A tryptophan, set among helices with several acidic side chains nearby, marked the binding site on this nucleotide pyrophosphohydrolase from Clostridium. A 64-residue minibinder with three helices was varied against it. Nothing was measured in the lab: the structures were predicted, and each effect was judged from the computed interface.

Target sequence: MEQKLEALETAKNYIDNLKEGIDNIYNYISEGKENIALSLIPDFAEGIEWLSQILVLTKDVHKKDLNMDKLNDILNEVVEAIENEDYILVGDLFKYEIYETLDELQQNI

Starting binder sequence: PSDAERTGETARRLAEAAVAGDRELAEEFVGAGARPREDDGLTFEDRLELARDALEHLIAFLSQ

A model of the two together, with the target as the first chain:
């Protein structure tokens, strides 16, 4: 119980670092440095996977159903934007859709 | 192991460490997307493929 509550608090704080990663991705794209922004995405994705696993492992403490459908829809849009070479859209999806989804999650845990 | 399998195992290990109370290990992982990777000799197309593959792995993981 106590260790799960601490893990949940760690996950809540970790969302701030995911938000910083989003800002970096967005800012590099805005500077025309897509090669750098793309290099950040694998670590970001691993961080989201870690967060998801923490929330599953601590479900008995917070009892929230994770709304991963919205996040998955946004992630599919990012993949499509990458395939279309629309990096401005990639940045906007991170900054204005993924960011807000994480902020909402952060407020509810 | 594949990149997807390595990523999943790393994330799982860090999540289990956090639940077990190893906060320092969890916080070392906290650099997610915060800094560029070192120059690894990868082309733009290589980075694009890796980013797409990572996102597709995550999408599949979250869909389970």
């Amino acid at each position: 119980m106590e260790q799960k509550l601490e893990a949940l608090e760690t996950a809540k704080n970790y969302i701030d670092n995911l938000k910083e990663g989003i800002d970096n991705i967005y800012n590099y794209i805005s500077e025309g440095k897509e090669n750098i922004a793309l290099s950040l995405i694998p670590d970001f994705a691993e961080g989201i996977e870690w967060l998801s696993q923490i929330l599953v492992l601590t479900k008995d403490v917070h009892k929230k159903d994770l709304n991963m459908d919205k996040l998955n829809d946004i992630l599919n849009e990012v993949v499509e934007a990458i395939e279309n070479e629309d990096y401005i859209l990639v940045g906007d999806l991170f900054k204005y859709e993924i960011y807000e989804t994480l902020d909402e999650l952060q407020q509810n845990i | 192991p594949s990149d997807a399998e390595r990523t999943g195992e790393t994330a799982r290990r860090l999540a289990e460490a956090a639940v077990a109370g190893d906060r320092e290990l969890a916080e070392e992982f906290v650099g997610a997307g915060a800094r560029p990777r070192e120059d690894d000799g990868l082309t733009f197309e290589d980075r694009l493929e890796l980013a797409r593959d990572a996102l597709e792995h995550l999408i599949a993981f979250l869909s389970q």

In the starting model, the target's Trp50 lay against binder Ala11 in helix 1 and binder Phe29 in helix 2. The loop after helix 2 ran past target Asn24, Tyr28 and Asp43, and helix 3 covered a largely hydrophobic strip that included target Leu38, Ile41, Leu75 and Val79. All mutations were in the binder, and each variant was compared with the parent sequence, meaning the best design up to that point.

T7R replaced a threonine in helix 1 that rested against target Glu46. The mutation was predicted to strengthen binding greatly, and it became part of the parent sequence. The arginine lay along target Pro42, Asp43 and Glu46 and formed salt bridges with the acidic pair. A long side chain with a positive tip probably suited this patch because it could reach neighboring carboxylates that a short, neutral threonine could not pair with.

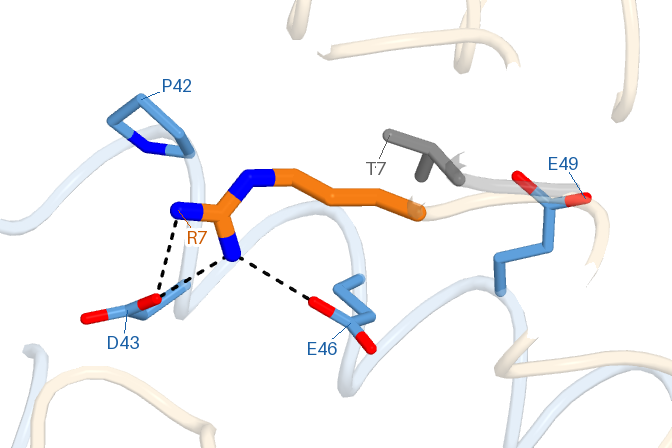
T7R is shown with the old side chain in gray, the new one in orange, and target Pro42, Asp43, Glu46 and Glu49 in blue. The close-ups each come from a single predicted structure, whose polar contacts are dashed; some don't hold up in repeat predictions, and the text doesn't count them.

A32I and P36H were made together. Binder Ala32, in helix 2, touched target Tyr14, Asn17 and Leu18 and shared a backbone hydrogen bond with target Asp43, while Pro36 in the binder's loop leaned on target Tyr28. Predicted binding was about the same, and the parent sequence stayed as it was. The isoleucine touched target Asp43, the histidine found no steady partner, and the loop lost its backbone hydrogen bonds to target Asn24. The contacts did not explain why these losses cost so little.

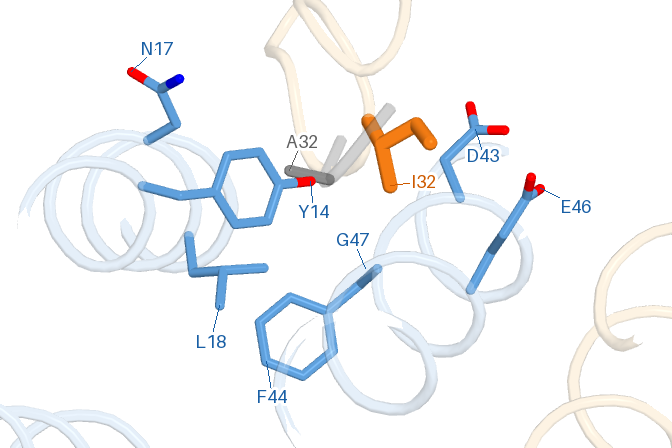
A32I is shown among target Tyr14, Asn17, Leu18 and Asp43.

A11G removed the helix 1 methyl group that sat against target Glu49 and Trp50. This variant was expected to be a much weaker binder. Glycine only grazed target Trp50 and Gln53, and binder Arg7 no longer packed against target Asp43, although the backbone of binder Arg12 gained a hydrogen bond to target Gln53. The methyl probably filled a small space beside the tryptophan ring, and glycine's flexibility may also have loosened the helix.

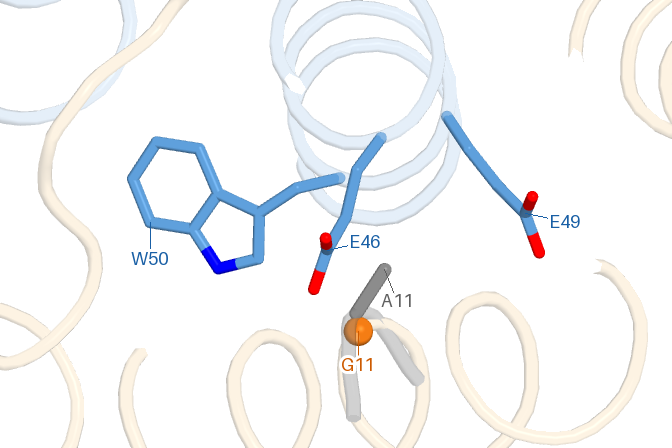
A11G is shown beside target Glu46, Glu49 and Trp50.

In helix 3, I59R changed an isoleucine that lay on target Leu75 and Asn76. It made little difference to predicted binding and was not kept. The arginine held the same contacts and added a hydrogen bond to target Asn76, while binder Arg23 picked up a salt bridge with target Glu6. The arginine's hydrocarbon stem apparently stood in for isoleucine, with no net benefit from the extra polar contacts.

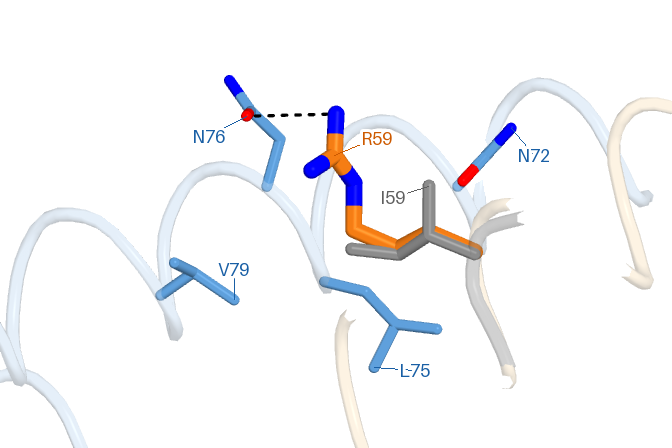
I59R is shown with target Asn72, Leu75, Asn76 and Val79.

G21Y and F44Q altered a loop glycine that just brushed target Gln3 and a helix 3 phenylalanine nestled among target Glu34, Asn35, Leu38 and Tyr87. Together they were predicted to weaken binding sharply. The new tyrosine reached target Tyr14 and Trp50, and the glutamine touched target Asn35 and hydrogen-bonded to target Tyr87. The binder also shifted on the target, and its Arg7 lost contact with target Pro42 and Asp43. Either the added bulk in the loop or the missing ring in helix 3 could have been responsible.

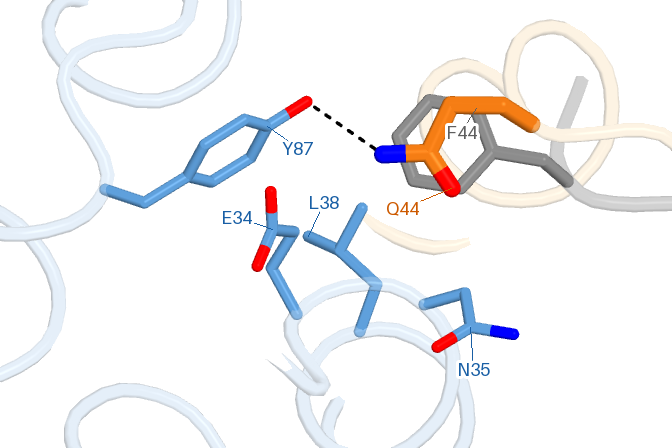
F44Q is shown with target Glu34, Asn35, Leu38 and Tyr87.

R7E reversed the charge of the arginine that lay on target Pro42 and paired with target Asp43 and Glu46. The result was expected to be a far weaker binder. The glutamate made no lasting contact with the target, most likely because the acidic patch repelled it.

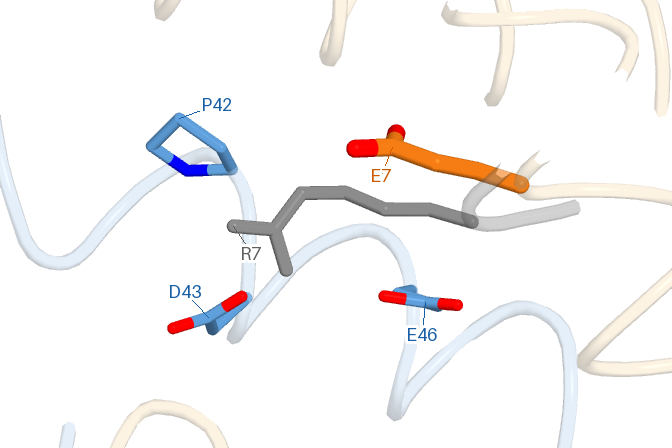
R7E is shown near target Pro42, Asp43 and Glu46.

R7N put a short, neutral amide in place of the same salt-bridging arginine. It was predicted to weaken binding greatly. Asparagine came only into glancing contact with target Glu46. With no like charge to blame, this suggested that polarity without reach or positive charge was not enough here.

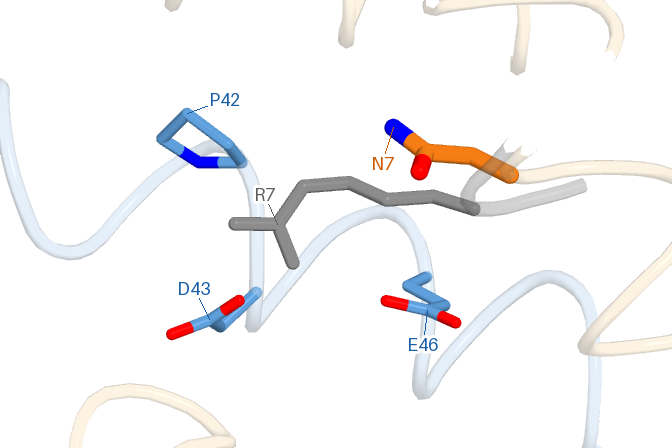
R7N is shown alongside target Pro42, Asp43 and Glu46.

R7M exchanged that arginine, with its hold on target Pro42, Asp43 and Glu46, for a long but uncharged side chain. A large loss of binding strength was predicted. Methionine still lay against target Pro42 and Glu46, but it could form no salt bridges. Since threonine, glutamate, asparagine and methionine all fell well short of arginine, positive charge was probably the main asset at this position.

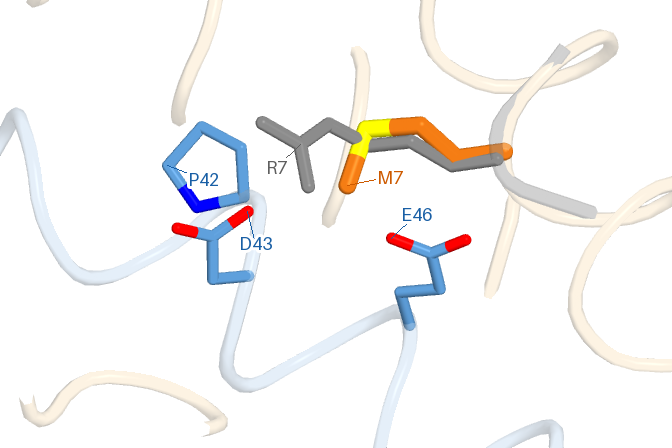
R7M is shown against target Pro42, Asp43 and Glu46.

Near the end of helix 1, V19T swapped a methyl for a hydroxyl on a valine that touched target Leu57. The variant was expected to be a weaker binder. Threonine kept that contact, though others lapsed elsewhere, including the backbone hydrogen bond from binder Gly33 to target Asn24. Because the two side chains have nearly the same shape, the likely cost was placing a polar group against leucine.

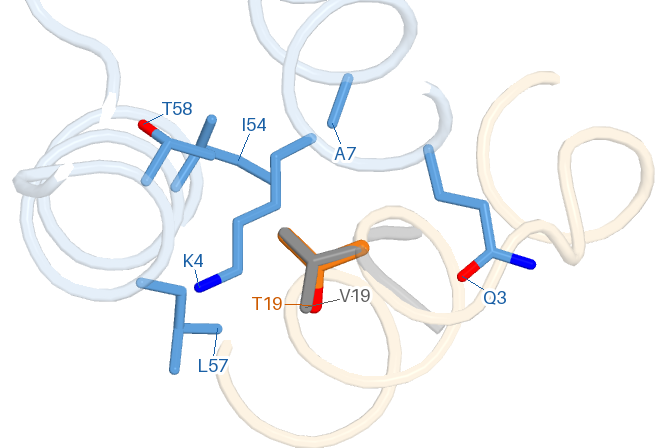
V19T is shown with target Lys4, Ala7, Ile54 and Leu57.

R12I replaced a helix 1 arginine that lay against target Gln53. This mutation was predicted to weaken binding substantially. Isoleucine only skimmed target Glu49 and Gln53, and binder Arg7 lost its packing against target Pro42 and Asp43. Shorter reach and the loss of a positive charge beside an acidic surface may both have contributed.

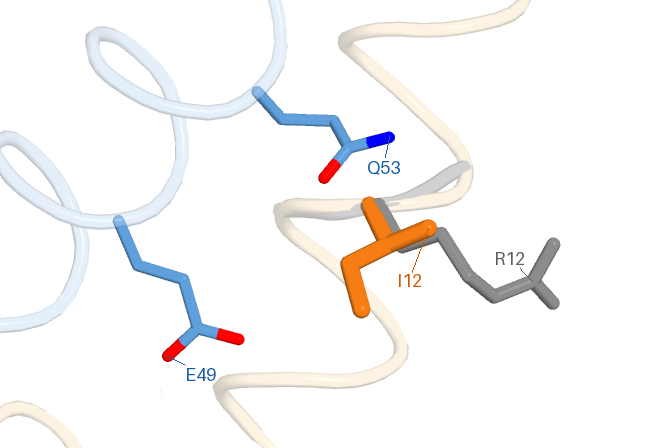
R12I is shown next to target Glu49 and Gln53.

R12E placed an acid at the same position, where arginine had touched target Gln53. It was expected to give a much weaker binder. Glutamate still reached Gln53, so that contact alone did not account for the arginine's value. Both replacements removed a positive charge near target Glu49, making electrostatics a plausible common cause, even though the parent sequence showed no salt bridge there.

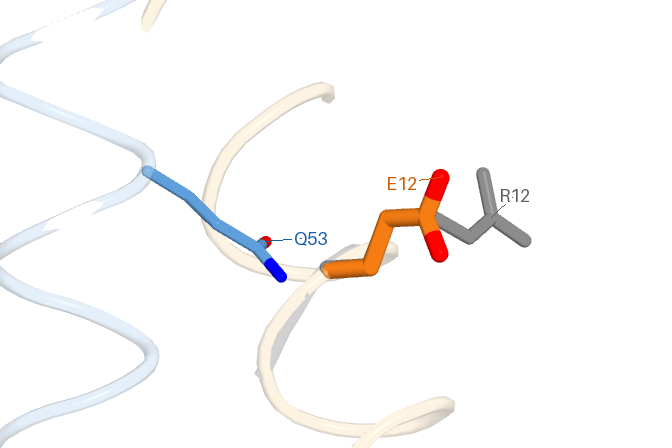
R12E is shown with target Gln53.

A34I enlarged a loop alanine whose contact with the target was a backbone hydrogen bond to Asn24. The variant was expected to be a stronger binder and became the parent sequence, now carrying T7R and A34I. Isoleucine kept the hydrogen bond and settled against target Leu18, Gly21, Asp43 and Phe44. Nearby, binder Val30 gained contacts with target Tyr14, Asn17 and Trp50, while binder Ala32 let go of target Tyr14, Asn17 and Leu18. The larger side chain probably filled a partly hydrophobic hollow that alanine had left open.

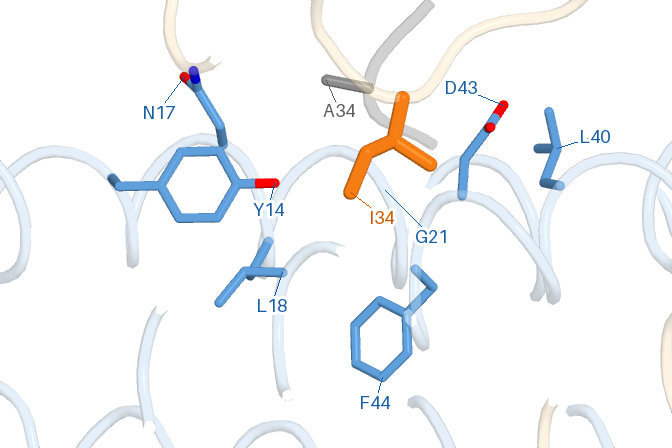
A34I is shown among target Leu18, Gly21, Asp43 and Phe44.

A11K and A15F enlarged two alanines a turn apart in helix 1, the first against target Glu49 and Trp50 and the second against target Gln53 and Ile54. The pair was predicted to weaken binding severely. Lysine formed a salt bridge with target Glu49 but left Trp50, and phenylalanine touched target Ala7, Ile54 and Leu57. Meanwhile binder Arg7 and Arg12 both lost packing contacts. Extra bulk on this close-fitting face may have displaced the helix, though neither mutation was tested alone.

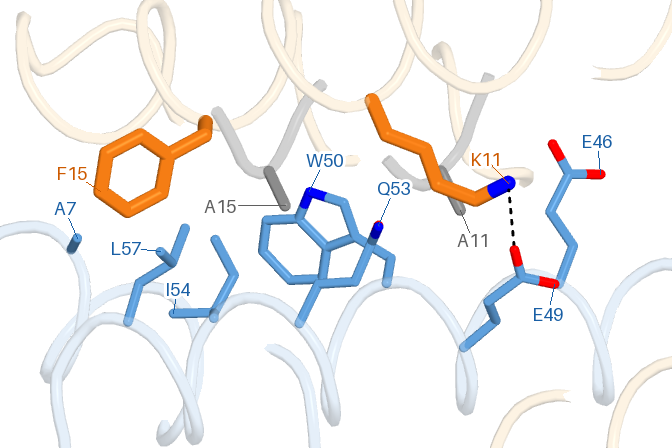
A11K and A15F are shown with target Glu49, Trp50, Gln53, Ile54 and Leu57.

A18S added a hydroxyl to a helix 1 alanine in faint contact with target Gln3, Ala7, Trp50 and Ile54. Binding was predicted to be essentially unchanged, so the parent sequence was retained. Serine made the same light contacts, and elsewhere binder Arg12 gained a salt bridge with target Glu49. The position seemed loose enough to accept either small residue.

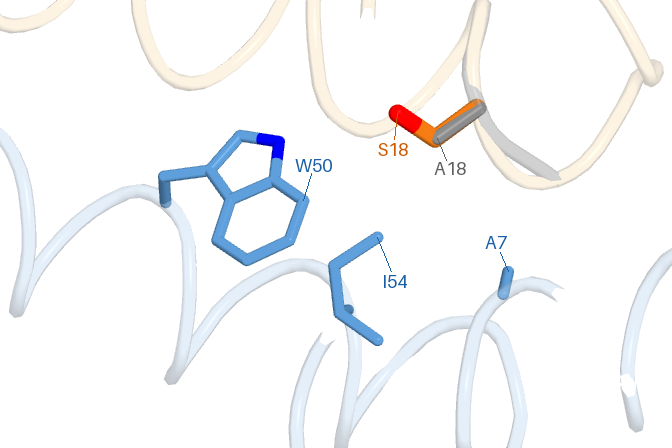
A18S is shown near target Ala7, Trp50 and Ile54.

P1S and R35E changed the binder's first residue, which had no steady contact with the target, and a loop arginine that paired with target Glu20. The variant was expected to bind about as well as the parent sequence and was not carried forward. Serine stayed clear of the target, and the glutamate lost the salt bridge and merely brushed target Asn24 and Leu40. This ion pair apparently mattered much less than those of binder Arg7.

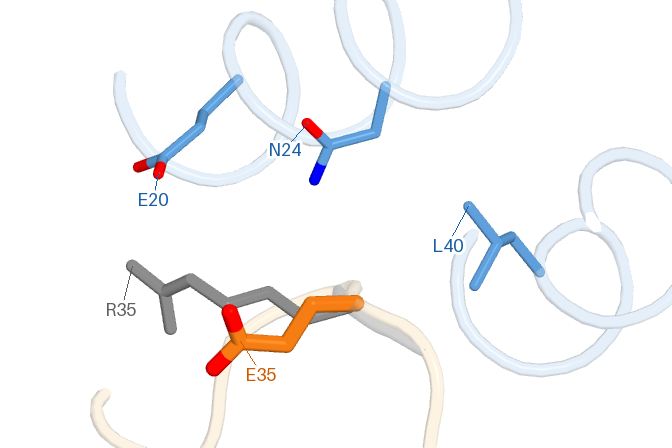
R35E is shown with target Glu20, Asn24 and Leu40.

E16D shortened a helix 1 glutamate that grazed target Leu57, and the accompanying I34T replaced the loop isoleucine seated against target Leu18, Gly21, Asp43 and Phe44. The combination was predicted to weaken binding. Aspartate remained marginal to the interface. Threonine kept the backbone hydrogen bond to target Asn24 but touched target Glu20 instead of the hollow, and binder Val30 lost its contacts with target Asn17 and Trp50. Lost hydrophobic packing would agree with the A34I result, although a contribution from E16D could not be excluded.

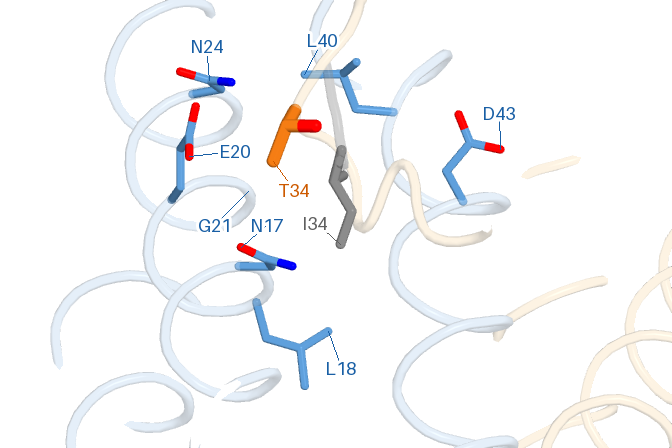
I34T is shown among target Leu18, Glu20, Gly21, Asn24 and Asp43.

G8R and P36F replaced a helix 1 glycine that scarcely met target Glu49 and a loop proline resting on target Tyr28, Ile36 and Leu40. This variant was expected to be a weaker binder. The arginine formed a salt bridge with target Glu49, and the phenylalanine kept target Tyr28 and Ile36 but not Leu40. Binder His57, however, lost its hydrogen bond to target Glu49, and binder Arg37 lost its salt bridge with target Asp43. The new arginine may have competed for an occupied partner, or removing the proline may have reshaped the loop.

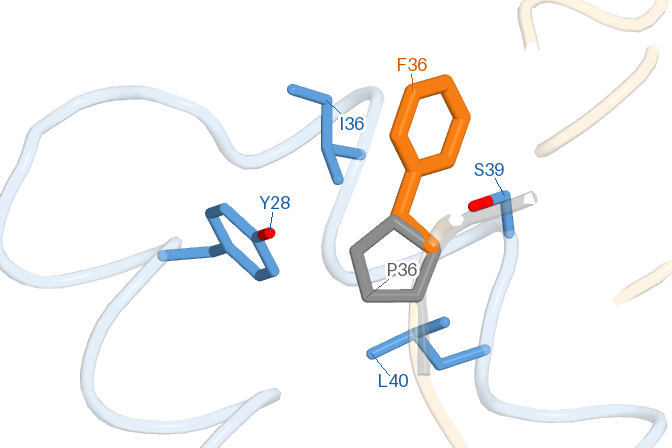
P36F is shown beside target Tyr28, Ile36, Ser39 and Leu40.

Near the end of helix 3, F61A removed a ring that lay on target Glu49 and Gln53. Predicted binding hardly moved, and the parent sequence kept its phenylalanine. Alanine had only a trace of contact with target Glu49. The ring had probably gained little from lying on polar side chains.

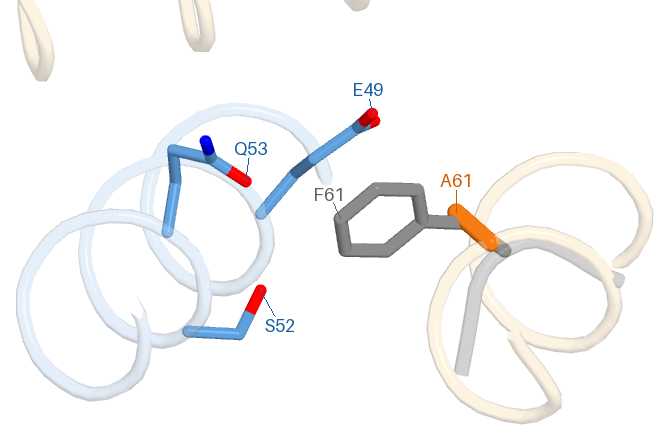
F61A is shown with target Glu49, Ser52 and Gln53.

L14Y and L48V changed two binder leucines, one in helix 1 lightly touching target Trp50 and one in helix 3 against target Leu38 and Tyr87. Together they were predicted to strengthen binding, and both entered the parent sequence. The tyrosine still only grazed target Trp50, and the valine kept just target Leu38. Elsewhere, binder Arg23 came to rest on target Glu6, and binder Arg52 on target Glu83. The contacts at the mutated positions did not explain the gain, and neither mutation could be credited alone.

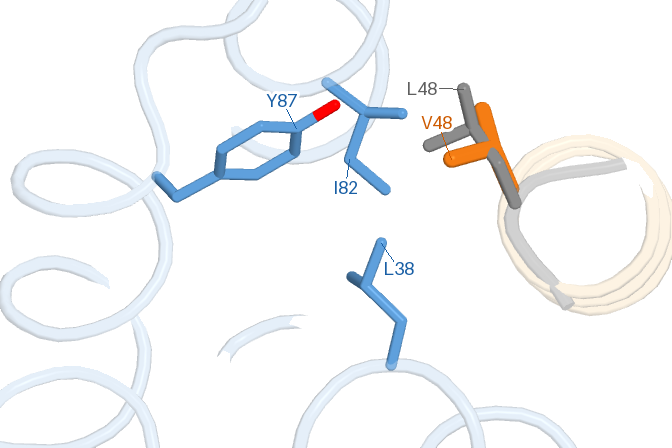
L48V is shown with target Leu38, Ile82 and Tyr87.

The best design overall carried T7R, L14Y, A34I and L48V. Its interface was modelled with confidence, and it was expected to be a much stronger binder than the starting design.

Final binder sequence: PSDAERRGETARRYAEAAVAGDRELAEEFVGAGIRPREDDGLTFEDRVELARDALEHLIAFLSQ

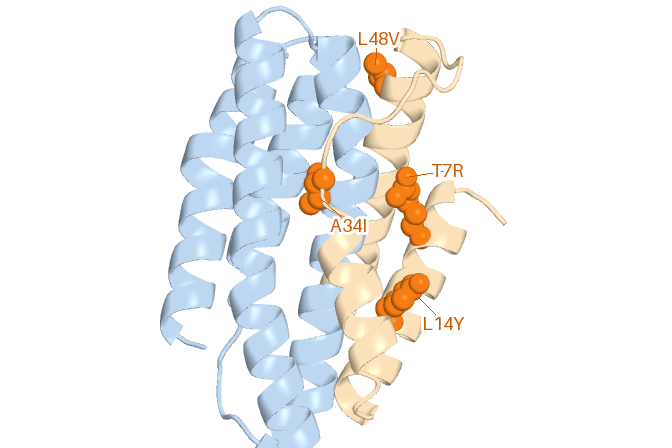
The whole final complex is shown with the target in pale blue, the binder in pale orange, and the side chains that differ from the start as orange spheres.

The predictions favored, most clearly, an arginine at binder position 7 to pair with target Asp43 and Glu46, with another at position 12 beside target Gln53. Along the same helix they favored alanine at position 11 against target Trp50 and a nonpolar valine at 19 against target Leu57. In the loop they preferred isoleucine at 34, reaching target Leu18 and Phe44. Binder Tyr14 and Val48 were favored as a pair. Binder Phe29, Leu55, Leu58 and Leu62 supplied hydrophobic packing in both the starting and final models but were never varied, while the substitutions tried at binder positions 18, 59 and 61 were tolerated.

The predictions disfavored neutral or acidic replacements for binder Arg7 and Arg12, glycine at position 11 and threonine at 19. As paired changes, they also disfavored bulk at 11 and 15, G21Y with F44Q, E16D with I34T, and G8R with P36F. New salt bridges did not reliably help, so the favored binder placed its positive charges at particular acidic sites, kept the close-fitting face of helix 1 small, and filled the hollow beside its loop with a hydrophobic side chain.